Interviewer: The target is a type II toxin-antitoxin system RelE/ParE family toxin from Streptomycetaceae.

Target sequence: MTAEWYILLEEDTRETRRAEGVELRLHRWTLVATQHIDGDEAQAAAAAEKLALRHAPAVLARHARPGDTPARHAFLTQDGGWVVLVKQRHRECHIRVTTARLIHTQEEKEAPPKSFKEKLRSALEDPQPPEPASRPWKPGGET

Starting nanobody: EVQLVESGGGLVQAGGSLRLSCVASGIGAGFFTAAWYRQPPGNERDWVATIGYRKTEYADSVKGRFTVSRDNAKNTLYLQMNSLEPEDTATYYCWDSSENIWGQGTLVTVSS

Predicted starting complex, target first:
Amino acid sequence: MTAEWYILLEEDTRETRRAEGVELRLHRWTLVATQHIDGDEAQAAAAAEKLALRHAPAVLARHARPGDTPARHAFLTQDGGWVVLVKQRHRECHIRVTTARLIHTQEEKEAPPKSFKEKLRSALEDPQPPEPASRPWKPGGET
Amino acid sequence: EVQLVESGGGLVQAGGSLRLSCVASGIGAGFFTAAWYRQPPGNERDWVATIGYRKTEYADSVKGRFTVSRDNAKNTLYLQMNSLEPEDTATYYCWDSSENIWGQGTLVTVSS
Repeated sequence: MTAEWYILLEEDTRETRRAEGVELRLHRWTLVATQHIDGDEAQAAAAAEKLALRHAPAVLARHARPGDTPARHAFLTQDGGWVVLVKQRHRECHIRVTTARLIHTQEEKEAPPKSFKEKLRSALEDPQPPEPASRPWKPGGET
Repeated sequence: EVQLVESGGGLVQAGGSLRLSCVASGIGAGFFTAAWYRQPPGNERDWVATIGYRKTEYADSVKGRFTVSRDNAKNTLYLQMNSLEPEDTATYYCWDSSENIWGQGTLVTVSS
């Protein structure tokens, strides 16, 4: 089994969600890419540095004009990862770049379909959601 | 060092289809997150579509008509454009996020 080095790229994505007529703005770190590095830890670190210094988030680039240069602050953290702030055209994106080894891979497998009898048994044994309130109160507060 | 070259543009009638290609070449070539943009004559460059690790996104104006895809073995990004409209006339550019580089563009002209 060969240890495989990867670069992990995360971006601070923003989502707008409407709930009951209210607009909510959410911040969410999203793993936007992984990249296999054919090499050792030092080569992975060099590739991560290059990415931290050069990567342009697509969300910012969509508003760029030819010749634009985004503002960039790239920080190397004490644990060896990168945090990058990129700004362009009144928008900003935070980026994280880290190196990692892929330790385990498991492919999805779907279980065989349950038989009718098995489906019925499972339905009868599944926990029900907790009631929002207790049973109707009985007169006299019996216990 | 890394270069992006678009191809497949041309003249097409409204309602027609074209498939654009973007080939990445050079040392370390390959797409990380990739995108298509277009620049209509006399206008600013507009985002068209992005293909990333987990998600593919489209501009509202092209949803359902355009499909972005890629073939990593060939270092090639594709844009399938269907149901073309005159408003789709533009120079189309591909973009690679990791190198923050652009291709030279391929012209698509949609006649009415």

Designer: All structures and binding effects discussed here are predictions, not measurements.

Interviewer: The first trial is S97K in the binder's CDR3, numbering sequentially along each chain. The starting design has no reliable pose, so Ser97 has no known partners. What does this do to predicted affinity?

Designer: Lowers it. The pose remains uncertain, so contacts cannot explain why. The starting design stays as the parent.

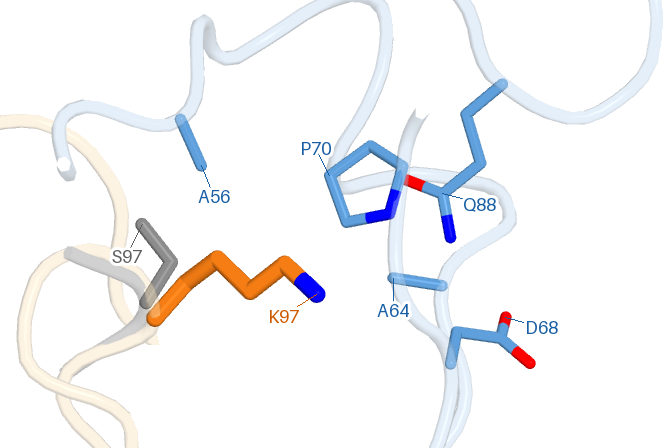
S97K, with the old binder overlaid on the new pose, shows the old side chain in gray, the new in orange and target residues including Ala56, Ala64 and Pro70 in blue. In every panel, a dashed line is a polar contact in that particular model; the text counts only contacts that most of the models share.

Interviewer: F32I replaces a CDR1 phenylalanine, also without known partners. Compared with the parent, is predicted binding improved?

Designer: Yes, and this becomes the parent. Ile32 rests against the target's Gln35 and Leu51, where a compact hydrophobic side chain probably fits better than a ring.

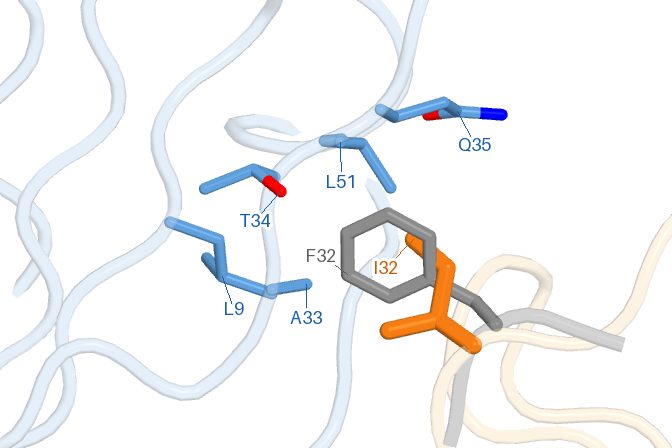
F32I is shown with target Leu9, Gln35 and Leu51.

Interviewer: Take R54W with N100Q. Arg54 in CDR2 has no steady partner, and Asn100 in CDR3 touches target Ala56. Do they make a better predicted binder?

Designer: Yes, far better, and both are kept. Trp54 meets target Val32, while Gln100 contacts target Ala56 and Pro70 and hydrogen-bonds to the backbone of target Arg54. The binder's framework Tyr37 also gains bonds to the target backbone at His63 and Ala64. Added hydrophobic contact and glutamine's reach may both help.

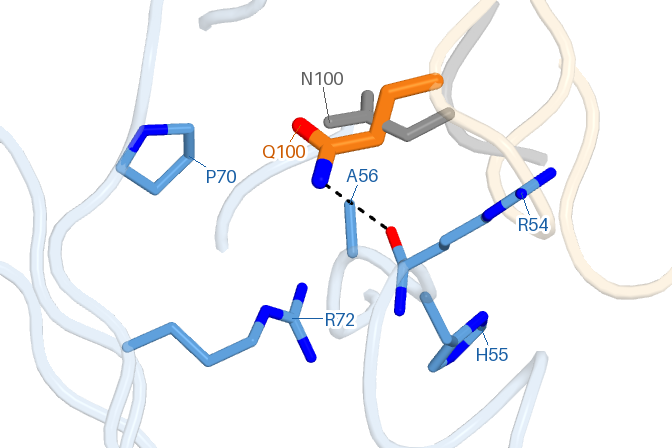
N100Q is shown with target Arg54, Ala56 and Pro70.

Interviewer: Binder Ser97 now hydrogen-bonds with target His55 and Ala56. Tell me what S97G does to modelled affinity.

Designer: Lowers it sharply, so serine stays. The pose becomes unreliable again. Glycine lacks the hydroxyl and loosens the backbone, which may unsettle CDR3.

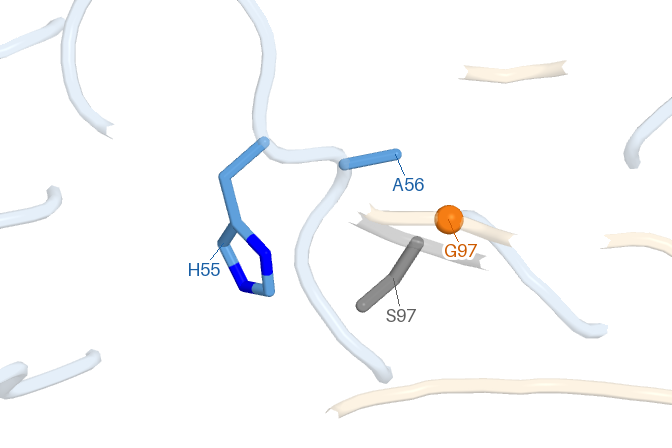
S97G is shown with target His55 and Ala56.

Interviewer: Y53Q changes a CDR2 tyrosine lying against target Val32 and Ala33. Does predicted binding improve on the parent's?

Designer: It does, and we carry it forward. Gln53 keeps the Ala33 contact and hydrogen-bonds to both backbone and side chain of target Thr34. Binder Trp54 extends onto target Leu31 and Ala33. A flexible amide seems to suit this strand's polar groups.

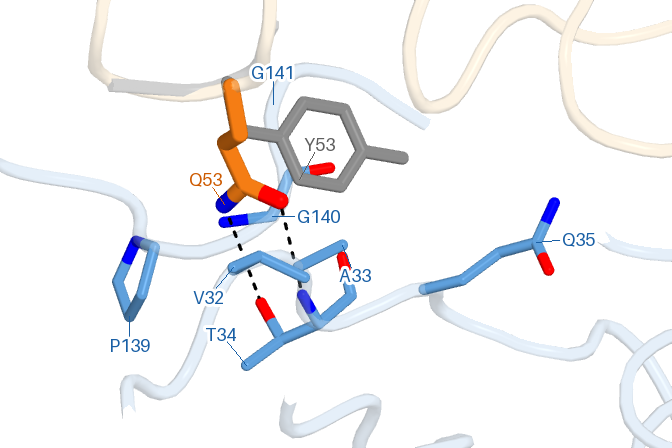
Y53Q is shown with target Val32, Ala33 and Thr34.

Interviewer: Next come G28L, T33L and E99D. In CDR1, Gly28 grazes target Lys50 and Thr33 grazes target Ala61. In CDR3, Glu99 forms salt bridges with target Lys50 and Arg54. Is this a better predicted binder?

Designer: Yes, it is the new parent. Leu28 only brushes target Ala47, Leu33 settles against target Ala58 and Ala61, and Asp99 keeps both bridges. Leucine covering those alanines is a plausible reason, but no substitution is isolated.

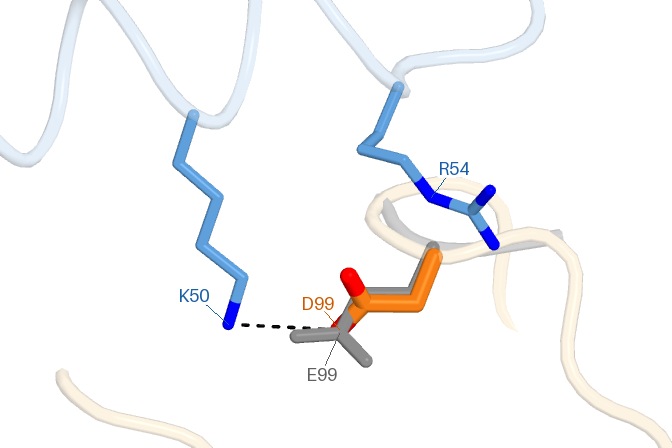
E99D is shown with target Lys50 and Arg54.

Interviewer: Consider T50L and W95F. Thr50 in CDR2 skims target Arg62, and Trp95 in CDR3 contacts target Ala56, Ala61 and Ala64. What happens to predicted affinity?

Designer: It rises, and both are retained. Leu50 lies against target Ala58 and Arg62, while Phe95 keeps only Ala64. Binder Ser97 trades its side-chain bond to target His55 for one to the Ala56 backbone, and binder Ser98 pairs with the His55 backbone. Leucine may cover the helix better, or the smaller ring may let CDR3 settle.

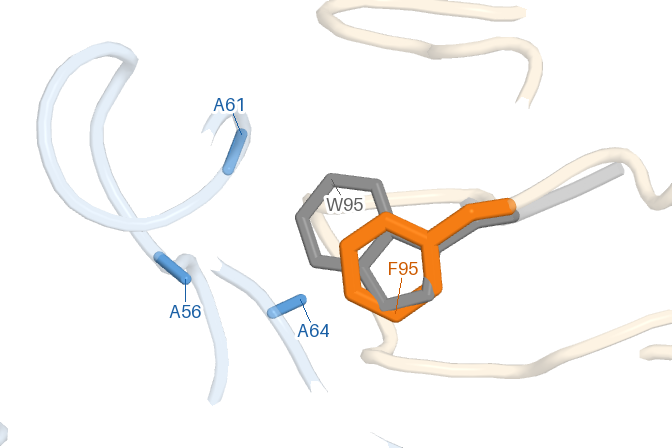
W95F is shown with target Ala56, Ala61 and Ala64.

Interviewer: Now I32Q with L33Y. Binder Ile32 touches target Gln35 and Leu51, and binder Leu33 touches target His55, Pro57 and Ala58. Is modelled binding improved over the parent?

Designer: No, it declines, and neither is kept. Tyr33 preserves those contacts and hydrogen-bonds to target Glu11, but Gln32 finds no steady partner, and binder Gln53 loses a bond to target Thr34. Giving up hydrophobic contact at 32 is the likelier cost.

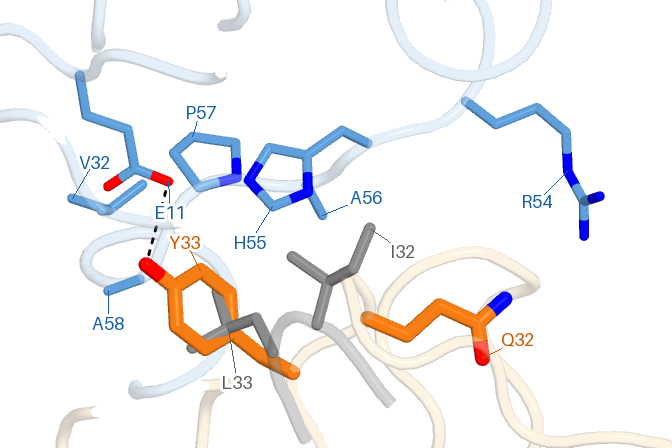
L33Y and I32Q are shown with target Glu11, His55, Pro57 and Ala58.

Interviewer: What about S97G with S98R? These CDR3 serines bond to target Ala56 and His55 respectively, through both backbone and side chain. Do we get a better predicted binder?

Designer: No, a worse one, so the parent stands. The backbone pairing survives, but both side-chain bonds go, as does binder Asp99's bridge to target Lys50. Losing the hydroxyls probably matters, though arginine may also sit poorly near the target's positive charges.

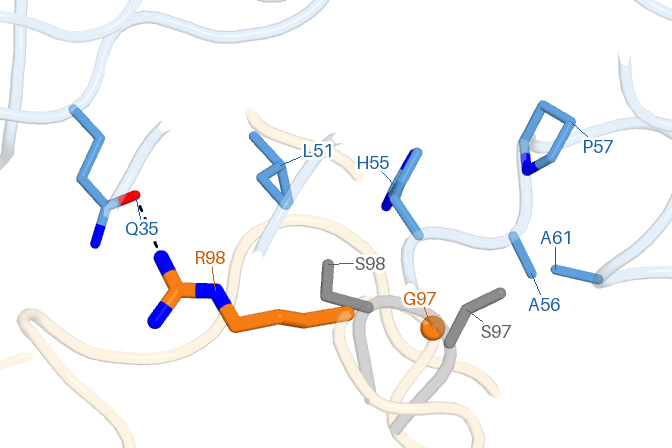
S97G and S98R are shown with target Leu51, His55 and Ala56.

Interviewer: L33Y is now paired with S98V. Binder Leu33 lies against target His55, Pro57 and Ala58, and binder Ser98 bonds to His55. Tell me the effect on predicted affinity.

Designer: It is about unchanged, and the parent stays. Tyr33 again bonds to target Glu11, while Val98 swaps the His55 bonds for contact with target Leu51. Gains and losses may cancel. Tyrosine being tolerated here also points toward Gln32 as the earlier problem.

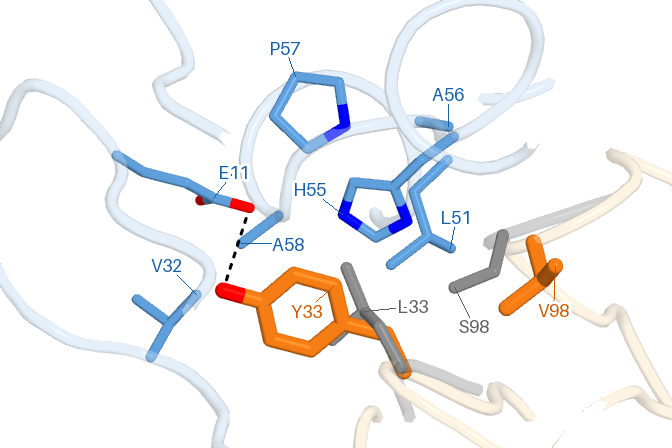
L33Y and S98V are shown with target Glu11, Leu51 and His55.

Interviewer: D99G removes the binder's salt bridges to target Lys50 and Arg54. Against the parent, does predicted binding improve?

Designer: No, it is on a par, and Asp99 stays. Gly99 merely grazes target Arg54, while binder Trp54 gains contact with target Thr34. The bridges may contribute little, as is common for charges exposed to water.

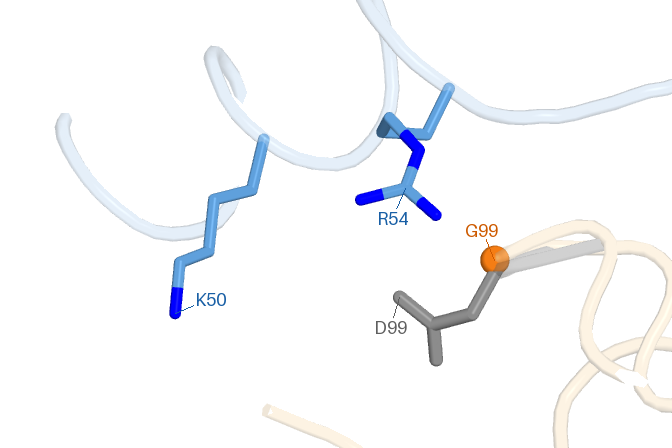
D99G is shown with target Lys50 and Arg54.

Interviewer: Q53Y and Q100N restore two starting residues. Binder Gln53 bonds to target Thr34, and binder Gln100 bonds to the target's Arg54 backbone and touches its Ala56 and Pro70. Is the result a better predicted binder?

Designer: No, a worse one, so both glutamines remain. Tyr53 bonds to Thr34's backbone but not its side chain, and the shorter Asn100 makes only glancing contacts. Tyrosine already fared worse at 53, so asparagine's share is uncertain.

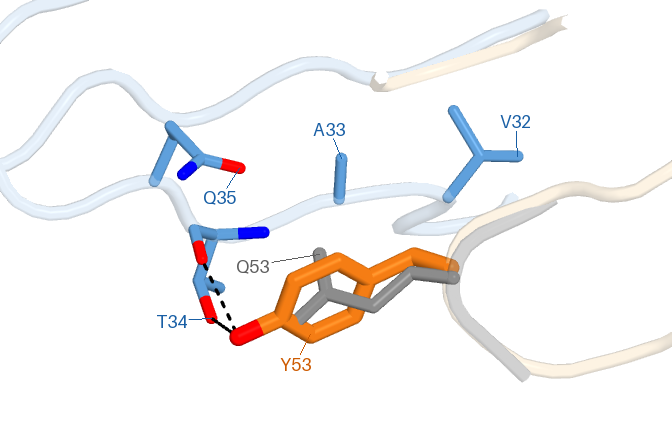
Q53Y is shown with target Ala33 and Thr34.

Interviewer: I32L changes the binder residue touching target Gln35 and Leu51. What does it do to computed affinity?

Designer: Leaves it about the same, and Ile32 stays. Leucine keeps both partners, though a few contacts elsewhere lapse. Size and hydrophobicity seem to count more than branching here.

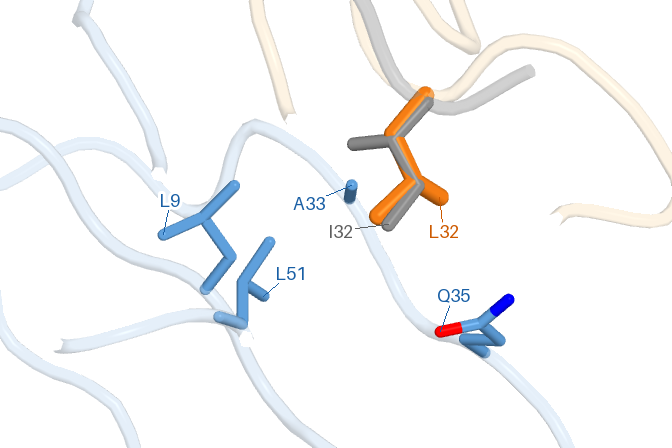
I32L is shown with target Gln35 and Leu51.

Interviewer: S97L replaces the binder serine bonded to target Ala56's backbone. Is predicted binding better than the parent's?

Designer: No, it falls steeply, and serine is retained. Leu97 keeps backbone bonds and reaches target Ala58 and Ala61, but binder Leu33 loses target Pro57 and Ala58. Leucine probably crowds that neighbor, and it has no hydroxyl. With lysine and glycine also faring worse, this position appears to need something small and polar.

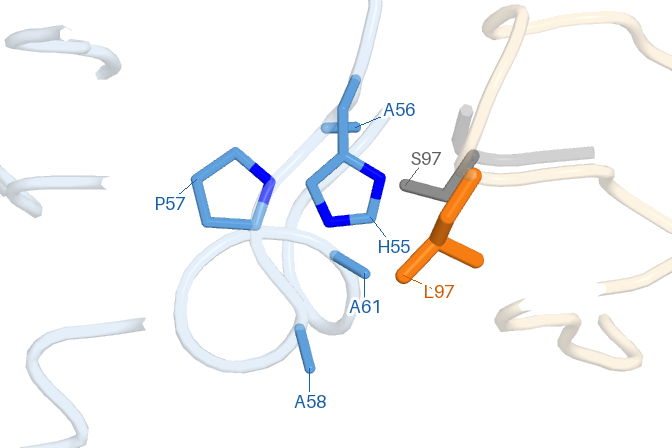
S97L is shown with target Ala56, Pro57, Ala58 and Ala61.

Interviewer: Take I32V with L50E. Binder Ile32 contacts target Gln35 and Leu51, and binder Leu50 contacts target Ala58 and Arg62. Do these make a better predicted binder?

Designer: No, a much worse one, and both are dropped. Glu50 forms a salt bridge with Arg62 but gives up Ala58, and Val32 no longer reaches Leu51. Binder Tyr37 also loses a bond to the target's His63 backbone. Lost hydrophobic contact likely outweighs the charge pairing, though either substitution could be responsible.

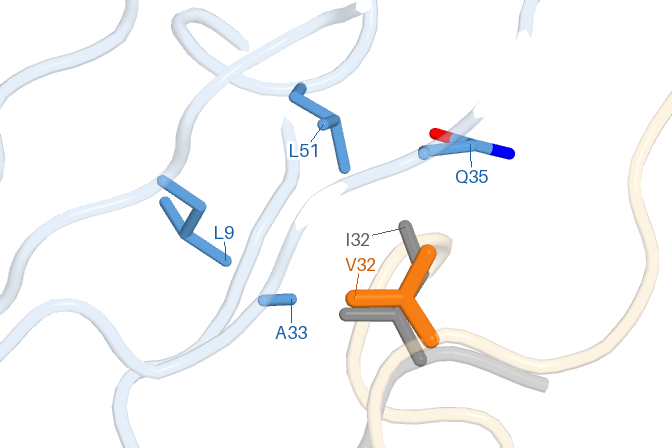
I32V is shown with target Gln35 and Leu51.

Interviewer: Which design is best overall?

Designer: The parent carrying G28L, F32I, T33L, T50L, Y53Q, R54W, W95F, E99D and N100Q. It has a confidently modelled interface and is predicted to bind far better than the start.

Final nanobody: EVQLVESGGGLVQAGGSLRLSCVASGILAGFILAAWYRQPPGNERDWVALIGQWKTEYADSVKGRFTVSRDNAKNTLYLQMNSLEPEDTATYYCFDSSDQIWGQGTLVTVSS

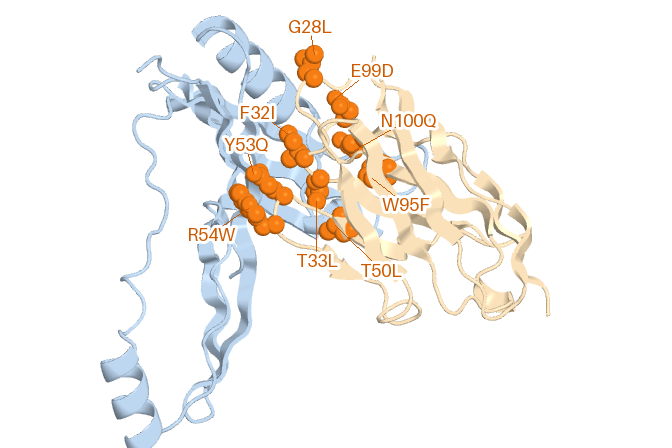
The final complex shows the target in pale blue and the binder in pale orange, with side chains that differ from the start as orange spheres.

Interviewer: What does this target want from a binder?

Designer: The predictions favor serine at binder position 97, bonded to the target's backbone at Ala56, with Gln100 and Tyr37 also bonding to backbone along the target's stretch from Arg54 to Ala64. They favor isoleucine or leucine at 32 against target Leu51, and glutamine at 53 against target Thr34. With support only from combined substitutions, they also favor leucines at 33 and 50 around target Ala58, Phe95 against target Ala64, and Trp54 over the target strand from Leu31 to Ala33.

Binder position 99 can do without its charge. The predictions argue against glycine or long side chains at 97 and aromatics at 32 or 53, and, more tentatively, against trading hydrophobic contact at 32 and 50 for shorter, polar or charged residues.